# Shaping a nanobody against a SnoaL-like protein

The starting design is a 126-residue nanobody that rests against a SnoaL-like domain-containing protein from Gammaproteobacteria, using both its framework and its CDR3 loop. Every structure and effect on binding described here is a prediction model's estimate, and none has been measured.

Target: MDIEFAKNFSEEWIAAWNCHDIEQIISHYAAELEFTSPLIVARYADPDGTIYSREKLREYFLIGLTNNPALVFKLKQLLLGVNSLTLYYQNARGGETAECFEFNQNNKVIRSVSCYSF

Starting nanobody: QVQLQESGGGLVAAGGSLRLSCAASGNTSSIKRMGWYRQAPGKERELVASINTDGTTLYADSVKGRFTISRDNAKNTVYLAMASLKPEDTAVYYCAAGEEIPLAGGWYFSPDRTYWGQGTQVTVSS

The predicted pose of the binder on its target:
Amino acid sequence: MDIEFAKNFSEEWIAAWNCHDIEQIISHYAAELEFTSPLIVARYADPDGTIYSREKLREYFLIGLTNNPALVFKLKQLLLGVNSLTLYYQNARGGETAECFEFNQNNKVIRSVSCYSF
Amino acid sequence: QVQLQESGGGLVAAGGSLRLSCAASGNTSSIKRMGWYRQAPGKERELVASINTDGTTLYADSVKGRFTISRDNAKNTVYLAMASLKPEDTAVYYCAAGEEIPLAGGWYFSPDRTYWGQGTQVTVSS
């Protein structure tokens, strides 16, 4: 993983969420992707817990922004992997999230996994 | 085994009210959270509201202020009072009951330990 890309992505992604800018947030994602979260399981009673399109992901993220108008993420650490990275940050509910991202050749997210503190 | 019996669905005009109920029977000692999901034609099932034995509630934003969830622990029965109904509320409503897990600062149904009712149709005419 290119370190300069990873730093720029982390700053842009966090800033987009903190500006509540749904278009800037979703611009990081490929049209077809896999986004997996235990909150998707809880919301939809779907044991797969995965959203497969950017259009559906936009709707899902917009619900999160609407429900949390004071949302602010505080980045704690950037971790690098193979064609991947993880953002560890303080989430809007006072806990921590590890958000894992995998990228395609165009530097768009094709796979993401959200993990939450308990 | 836990069995869930839903009642109270039906046809109602927009702006109207309905009250759903769901009684749990069988081995109910593990039931901590009860609530309702709904599924409209061609859409995914989604959480509507839930409540635990301590009275802690969770509502979908689309129903806040219009729906009220309540529970009688002695009867193992959950109720959903639905007011100001809209055509968009048309769906099959499924009772859910089971254990809960903590996630993202809240309490949600445990995926592996949730029982489901057969569903009751709610239709809101325009």

Numbering is sequential along each chain and follows no antibody scheme. Framework residues Tyr37, Glu46, Leu47 and Trp116 meet the target from Ala42 to Ala45, while Glu44 and Asp61 reach target Lys56 and Asn67. In CDR3, Leu103, Tyr108 and Pro111 cover the target's helical Pro38, Leu39, Val41 and Ala42. Pro102 lies against target Phe118, and Ala104 sits among target Leu39, Arg93 and Tyr116.

All mutations are in the nanobody. Each mutant is compared with the parent, the best design up to that point.

## CDR3 between the target's helix and C-terminus

The Pro102→Gly mutant's predicted affinity for the target decreases. The proline ring lies on target Phe118, and without it the model cannot place the nanobody reliably. Glycine removes a nonpolar surface and frees the backbone, either of which could be responsible.

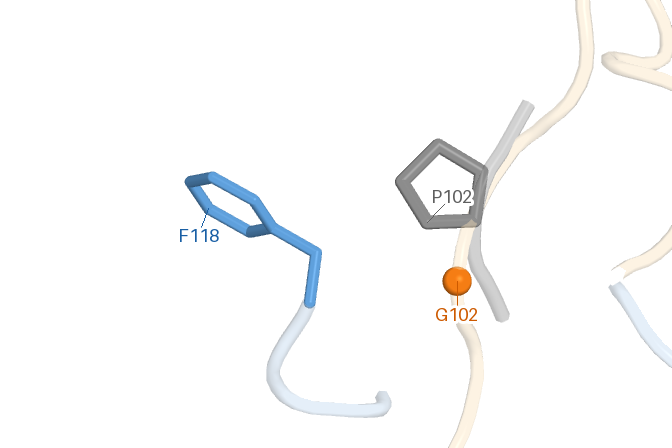
Pro102→Gly beside target Phe118, with the old side chain gray, the new one orange and target residues blue. Here and below, any dashes link polar atoms that lie close in one sampled model; the text counts only contacts that most of the models share.

Consider Leu103→Ser/Gly105→Thr, which is predicted to hurt binding. Leu103 covers target Pro38 and Leu39, whereas Gly105 only grazes target Arg93. The mutant's placement is uncertain. A small polar serine probably suits this hydrophobic patch poorly, although threonine may contribute to the loss.

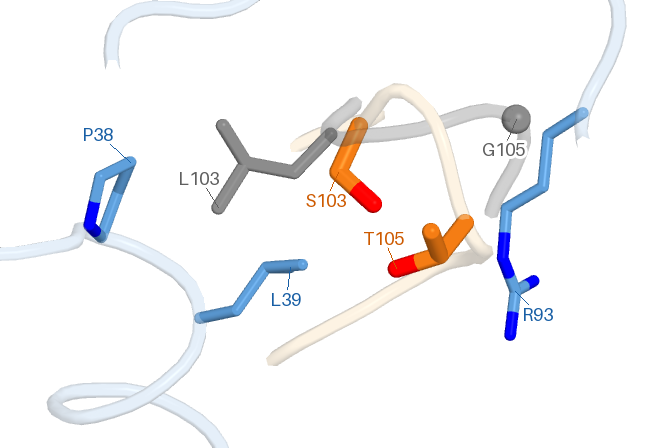
Leu103→Ser/Gly105→Thr laid onto the parent's pose, near target Pro38, Leu39 and Arg93.

Pro102→Leu pushes predicted binding downward, again leaving no dependable arrangement. Leucine is hydrophobic enough to suit target Phe118, so this result and the glycine one suggest that proline's shape or backbone restraint is what counts.

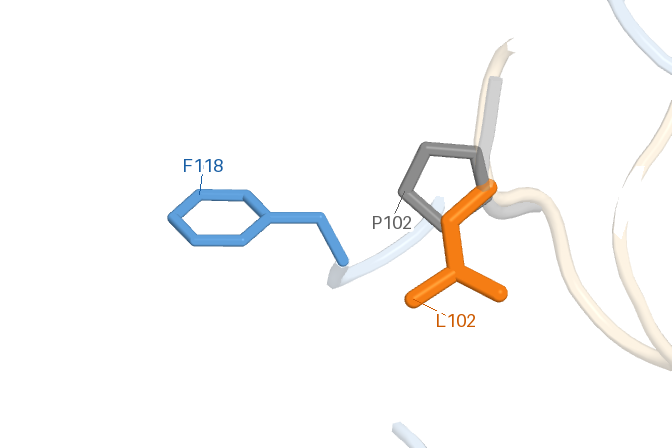
Pro102→Leu beside target Phe118.

For Ala104→Gly/Gly106→Glu, computed affinity increases. Position 104 gives up its packing on target Leu39 and Tyr116 and its backbone hydrogen bond to target Arg93, keeping only light contact. Position 106, previously without a steady partner, now lies along Arg93 and forms a salt bridge with it. In the framework, Glu46 gains contact with target Tyr44, while Glu44 loses its salt bridge to target Lys56. The new charge pair plausibly explains the gain, but the mutations are not separated. Both carry forward in the new parent.

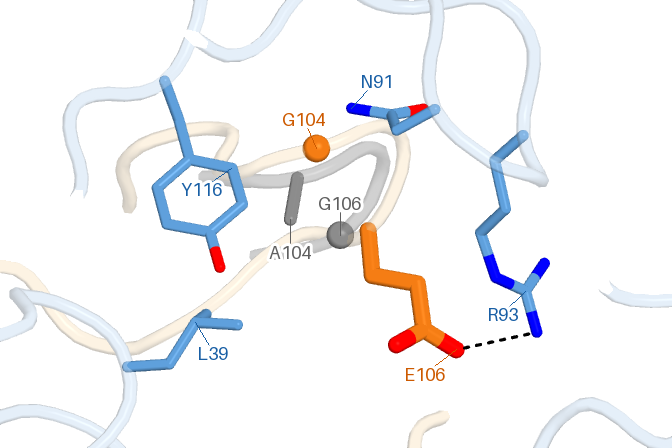
Ala104→Gly/Gly106→Glu among target Leu39, Asn91, Arg93 and Tyr116.

Leu103→Val/Gly105→Val is expected to hurt binding severely, and no convincing complex emerges. Valine may be too short to replace leucine on target Pro38 and Leu39. Alternatively, a branched residue at 105, near target Arg93, may forbid a bend that glycine allows.

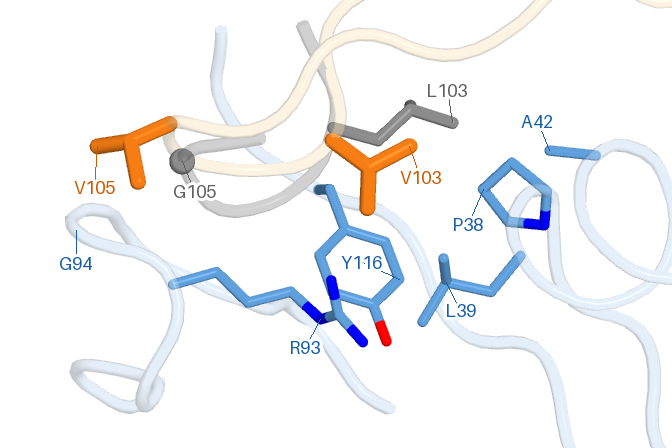
Leu103→Val/Gly105→Val near target Pro38, Leu39, Ala42, Arg93, Gly94 and Tyr116.

## The later part of CDR3 and the helical face

Arg113→Lys leaves predicted binding about where it was. Neither side chain makes lasting contact with the target, and the positive charge is conserved. The parent keeps arginine.

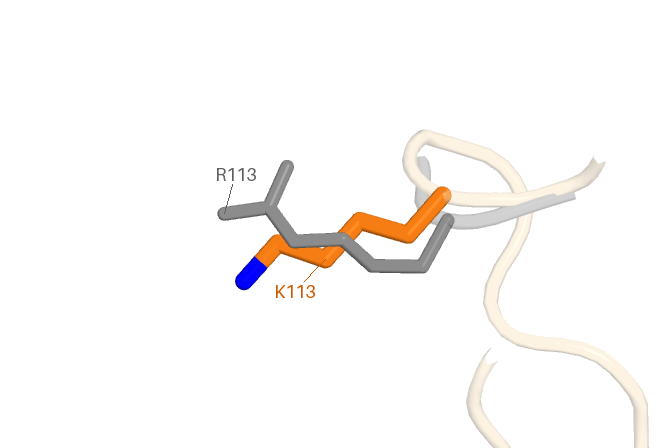
Arg113→Lys, with no target residue close enough to draw.

The modelled affinity of Leu103→Asp/Tyr108→Ser falls sharply. In the parent, both residues cover target Leu39, with Leu103 also on target Pro38 and Tyr108 on target Ala42. The mutant has no reliable docking position, probably because a charge and a small hydroxyl cannot replace this nonpolar cover. How much each mutation costs is unknown.

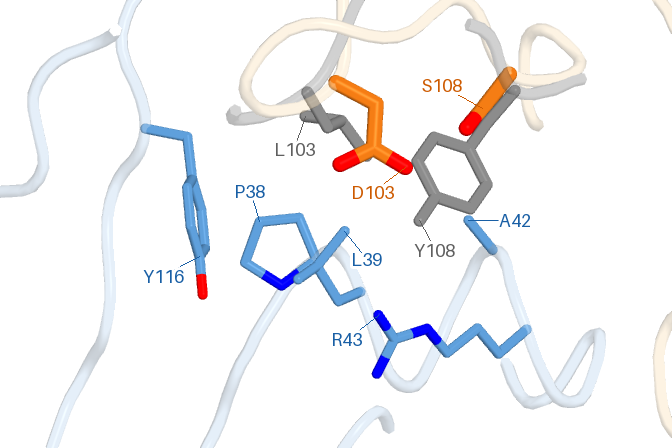
Leu103→Asp/Tyr108→Ser laid onto the parent's pose, near target Pro38, Leu39, Ala42, Arg43 and Tyr116.

Next comes Pro111→Ile, which helps binding in the model. Proline touches only target Val41, whereas isoleucine also reaches target Ala42 and Ala45. The small alanines appear to leave room for a branched hydrocarbon to nestle against them. Ile111 joins the parent.

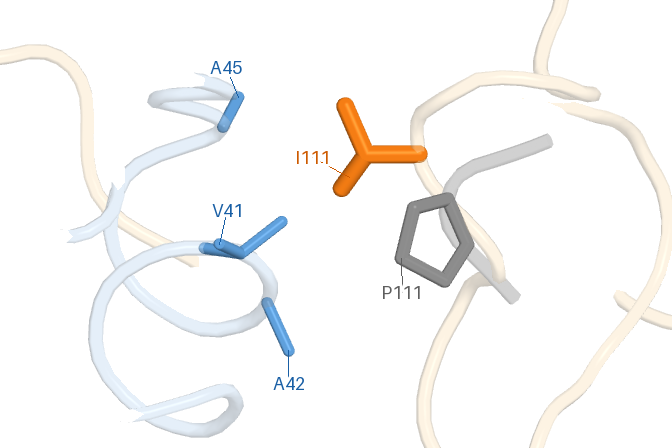
Pro111→Ile against target Val41, Ala42 and Ala45.

Ile111→Phe moves expected binding downward. The ring keeps target Val41 and reaches target Pro38, but leaves both alanines. The site seems to reward a particular shape more than extra hydrophobic bulk.

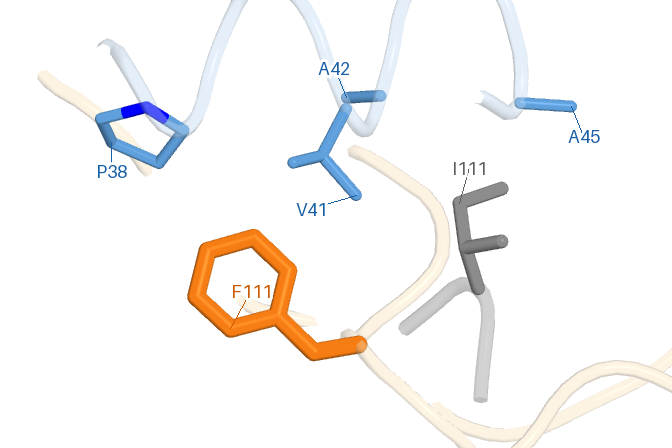
Ile111→Phe near target Pro38, Val41, Ala42 and Ala45.

## The CDR3 tip around target Arg93 and Phe118

Predicted affinity decreases for Gly104→His/Glu106→Trp. In the current parent, Gly104 hydrogen-bonds to target Ser117, backbone to backbone. Histidine instead bonds to the backbone of target Gly94 and Phe118, and rests on these and Gly95. Tryptophan spreads over target Leu39, Ala42 and Arg93 but cannot form the salt bridge.

Nearby, Tyr108 gains target Pro38 and Ile111 gains target Pro47, but Pro102 loses target Phe118, Leu103 loses target Leu39, and Glu46 loses target Tyr44. The bulky pair seems to make its new contacts at the expense of more useful ones.

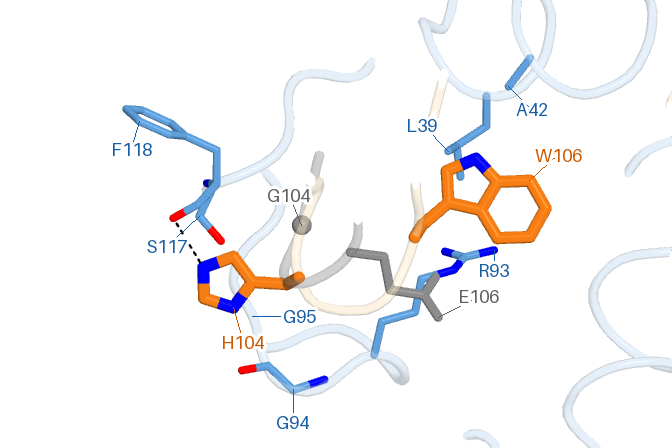
Gly104→His/Glu106→Trp among target Leu39, Ala42, Arg93, Gly94, Gly95, Ser117 and Phe118.

Pro102→Leu/Leu103→Pro is predicted to damage binding badly, with no trustworthy placement. Leu102 was already unfavorable alone in the starting design. Proline at 103 may add a backbone distortion while removing the leucine that now spans target Pro38, Leu39 and Tyr116.

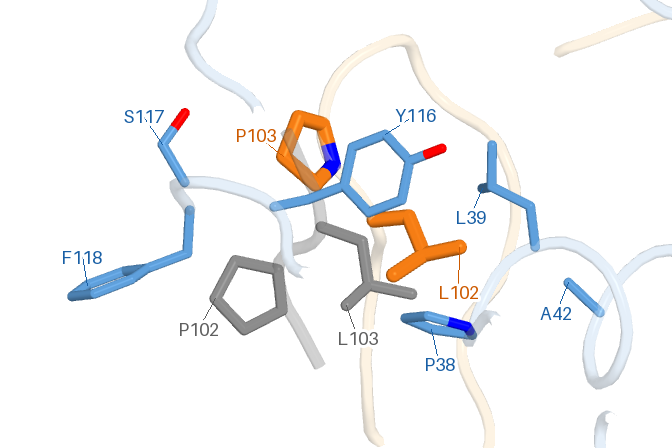
Pro102→Leu/Leu103→Pro near target Pro38, Leu39, Ala42, Tyr116, Ser117 and Phe118.

Leu103→Ile/Gly104→Asn drives computed binding strongly upward. Isoleucine keeps leucine's hydrophobic partners. Asparagine retains the backbone bond to target Ser117, adds a hydrogen bond to target Asn91, bonds through its backbone to target Arg93, and lies against Arg93 and target Tyr116. Elsewhere, Asp61 gains a hydrogen bond to target Asn67, and Ile111 loses target Ala42.

A compact amide, able to donate and accept hydrogen bonds, is well matched to these polar neighbors. The contacts point to Asn104, though isoleucine's share is not isolated. Both mutations enter the parent.

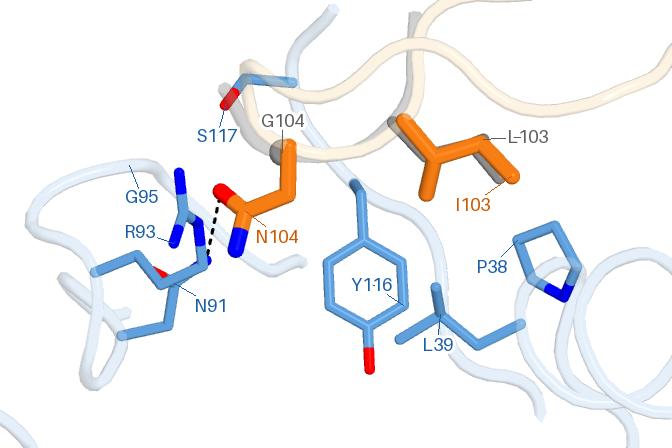
Leu103→Ile/Gly104→Asn among target Pro38, Leu39, Asn91, Arg93, Gly95, Tyr116 and Ser117.

The Pro102→Tyr/Glu106→Gln mutant shows lower predicted affinity. Tyrosine still meets target Phe118, but glutamine offers target Arg93 only a hydrogen bond in place of glutamate's salt bridge and packing. Glu46 also loses target Tyr44. The missing charge, the missing proline restraint, or both may be responsible.

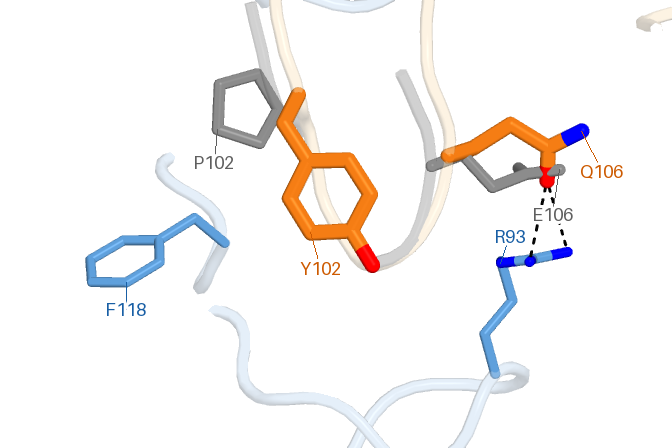
Pro102→Tyr/Glu106→Gln beside target Arg93 and Phe118.

Take Glu106→Pro, which greatly weakens binding in the model and leaves the complex ill-defined. The salt bridge to target Arg93 is no longer possible, yet mutants with glycine, tryptophan or glutamine here still dock. Proline therefore probably also disturbs the loop's backbone.

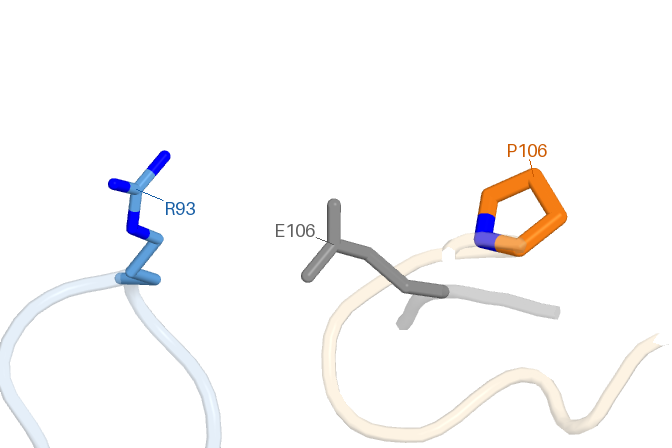
Glu106→Pro beside target Arg93.

Pro102→Gln/Ile103→Tyr sends predicted binding steeply downward, and the nanobody adopts a different pose. Gln102 has no stable partner in place of target Phe118. Tyr103 rests on target Pro47, away from the Pro38, Leu39 and Tyr116 patch. Tyrosine may be too large for that site, although losing proline could also unsettle the loop.

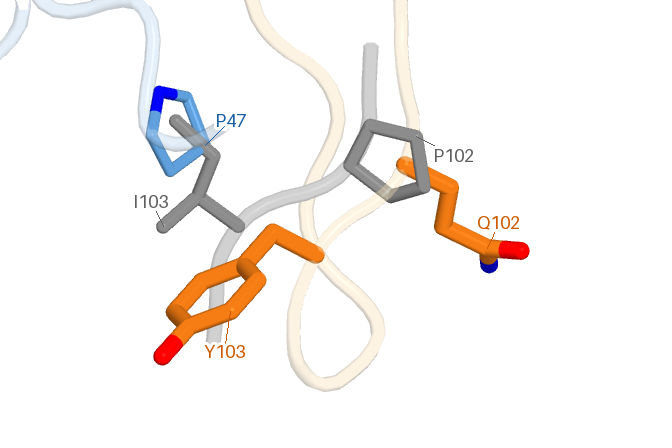
Pro102→Gln/Ile103→Tyr near target Pro47, with the parent laid onto the new pose.

## What this target wants from a binder

The best design is the parent produced by Leu103→Ile/Gly104→Asn. Relative to the start it carries Leu103→Ile/Ala104→Asn/Gly106→Glu/Pro111→Ile. Its interface is modelled with confidence, and its predicted binding is far better.

Final nanobody: QVQLQESGGGLVAAGGSLRLSCAASGNTSSIKRMGWYRQAPGKERELVASINTDGTTLYADSVKGRFTISRDNAKNTVYLAMASLKPEDTAVYYCAAGEEIPINGEWYFSIDRTYWGQGTQVTVSS

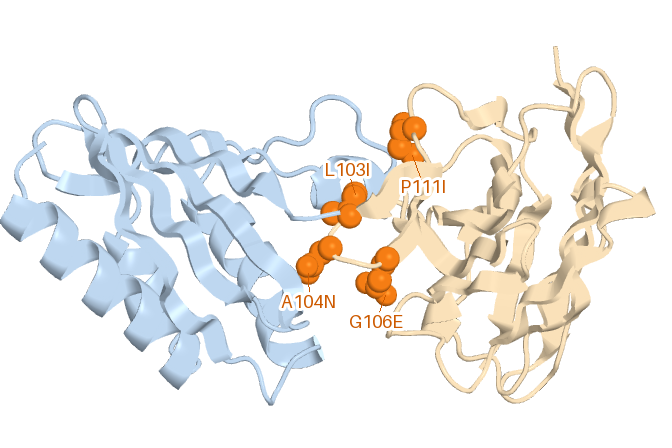
The final complex, with the target pale blue, the nanobody pale orange and side chains that differ from the start as orange spheres.

The predictions favor close-fitting hydrophobic residues on the target's helical face: isoleucine or leucine at 103 over Pro38, Leu39 and neighboring Tyr116, tyrosine at 108 over Leu39 and Ala42, and isoleucine at 111 over Val41 and Ala45. Around target Asn91, Arg93 and Ser117, they favor a compact hydrogen-bonding asparagine at 104 and a negative glutamate at 106. Proline is preferred at 102, against target Phe118.

Framework residues Tyr37, Glu46, Leu47, Asp61 and Trp116 support the interface but are never mutated, so their preferences are untested. Position 113 appears indifferent between arginine and lysine.

The predictions argue against replacing Pro102, putting proline at 106, or placing phenylalanine at 111. On the less direct evidence of paired mutations, they also disfavor short, polar, aromatic or proline residues at 103, serine at 108, branched replacements for Gly105, and bulky rings at 104 and 106 together.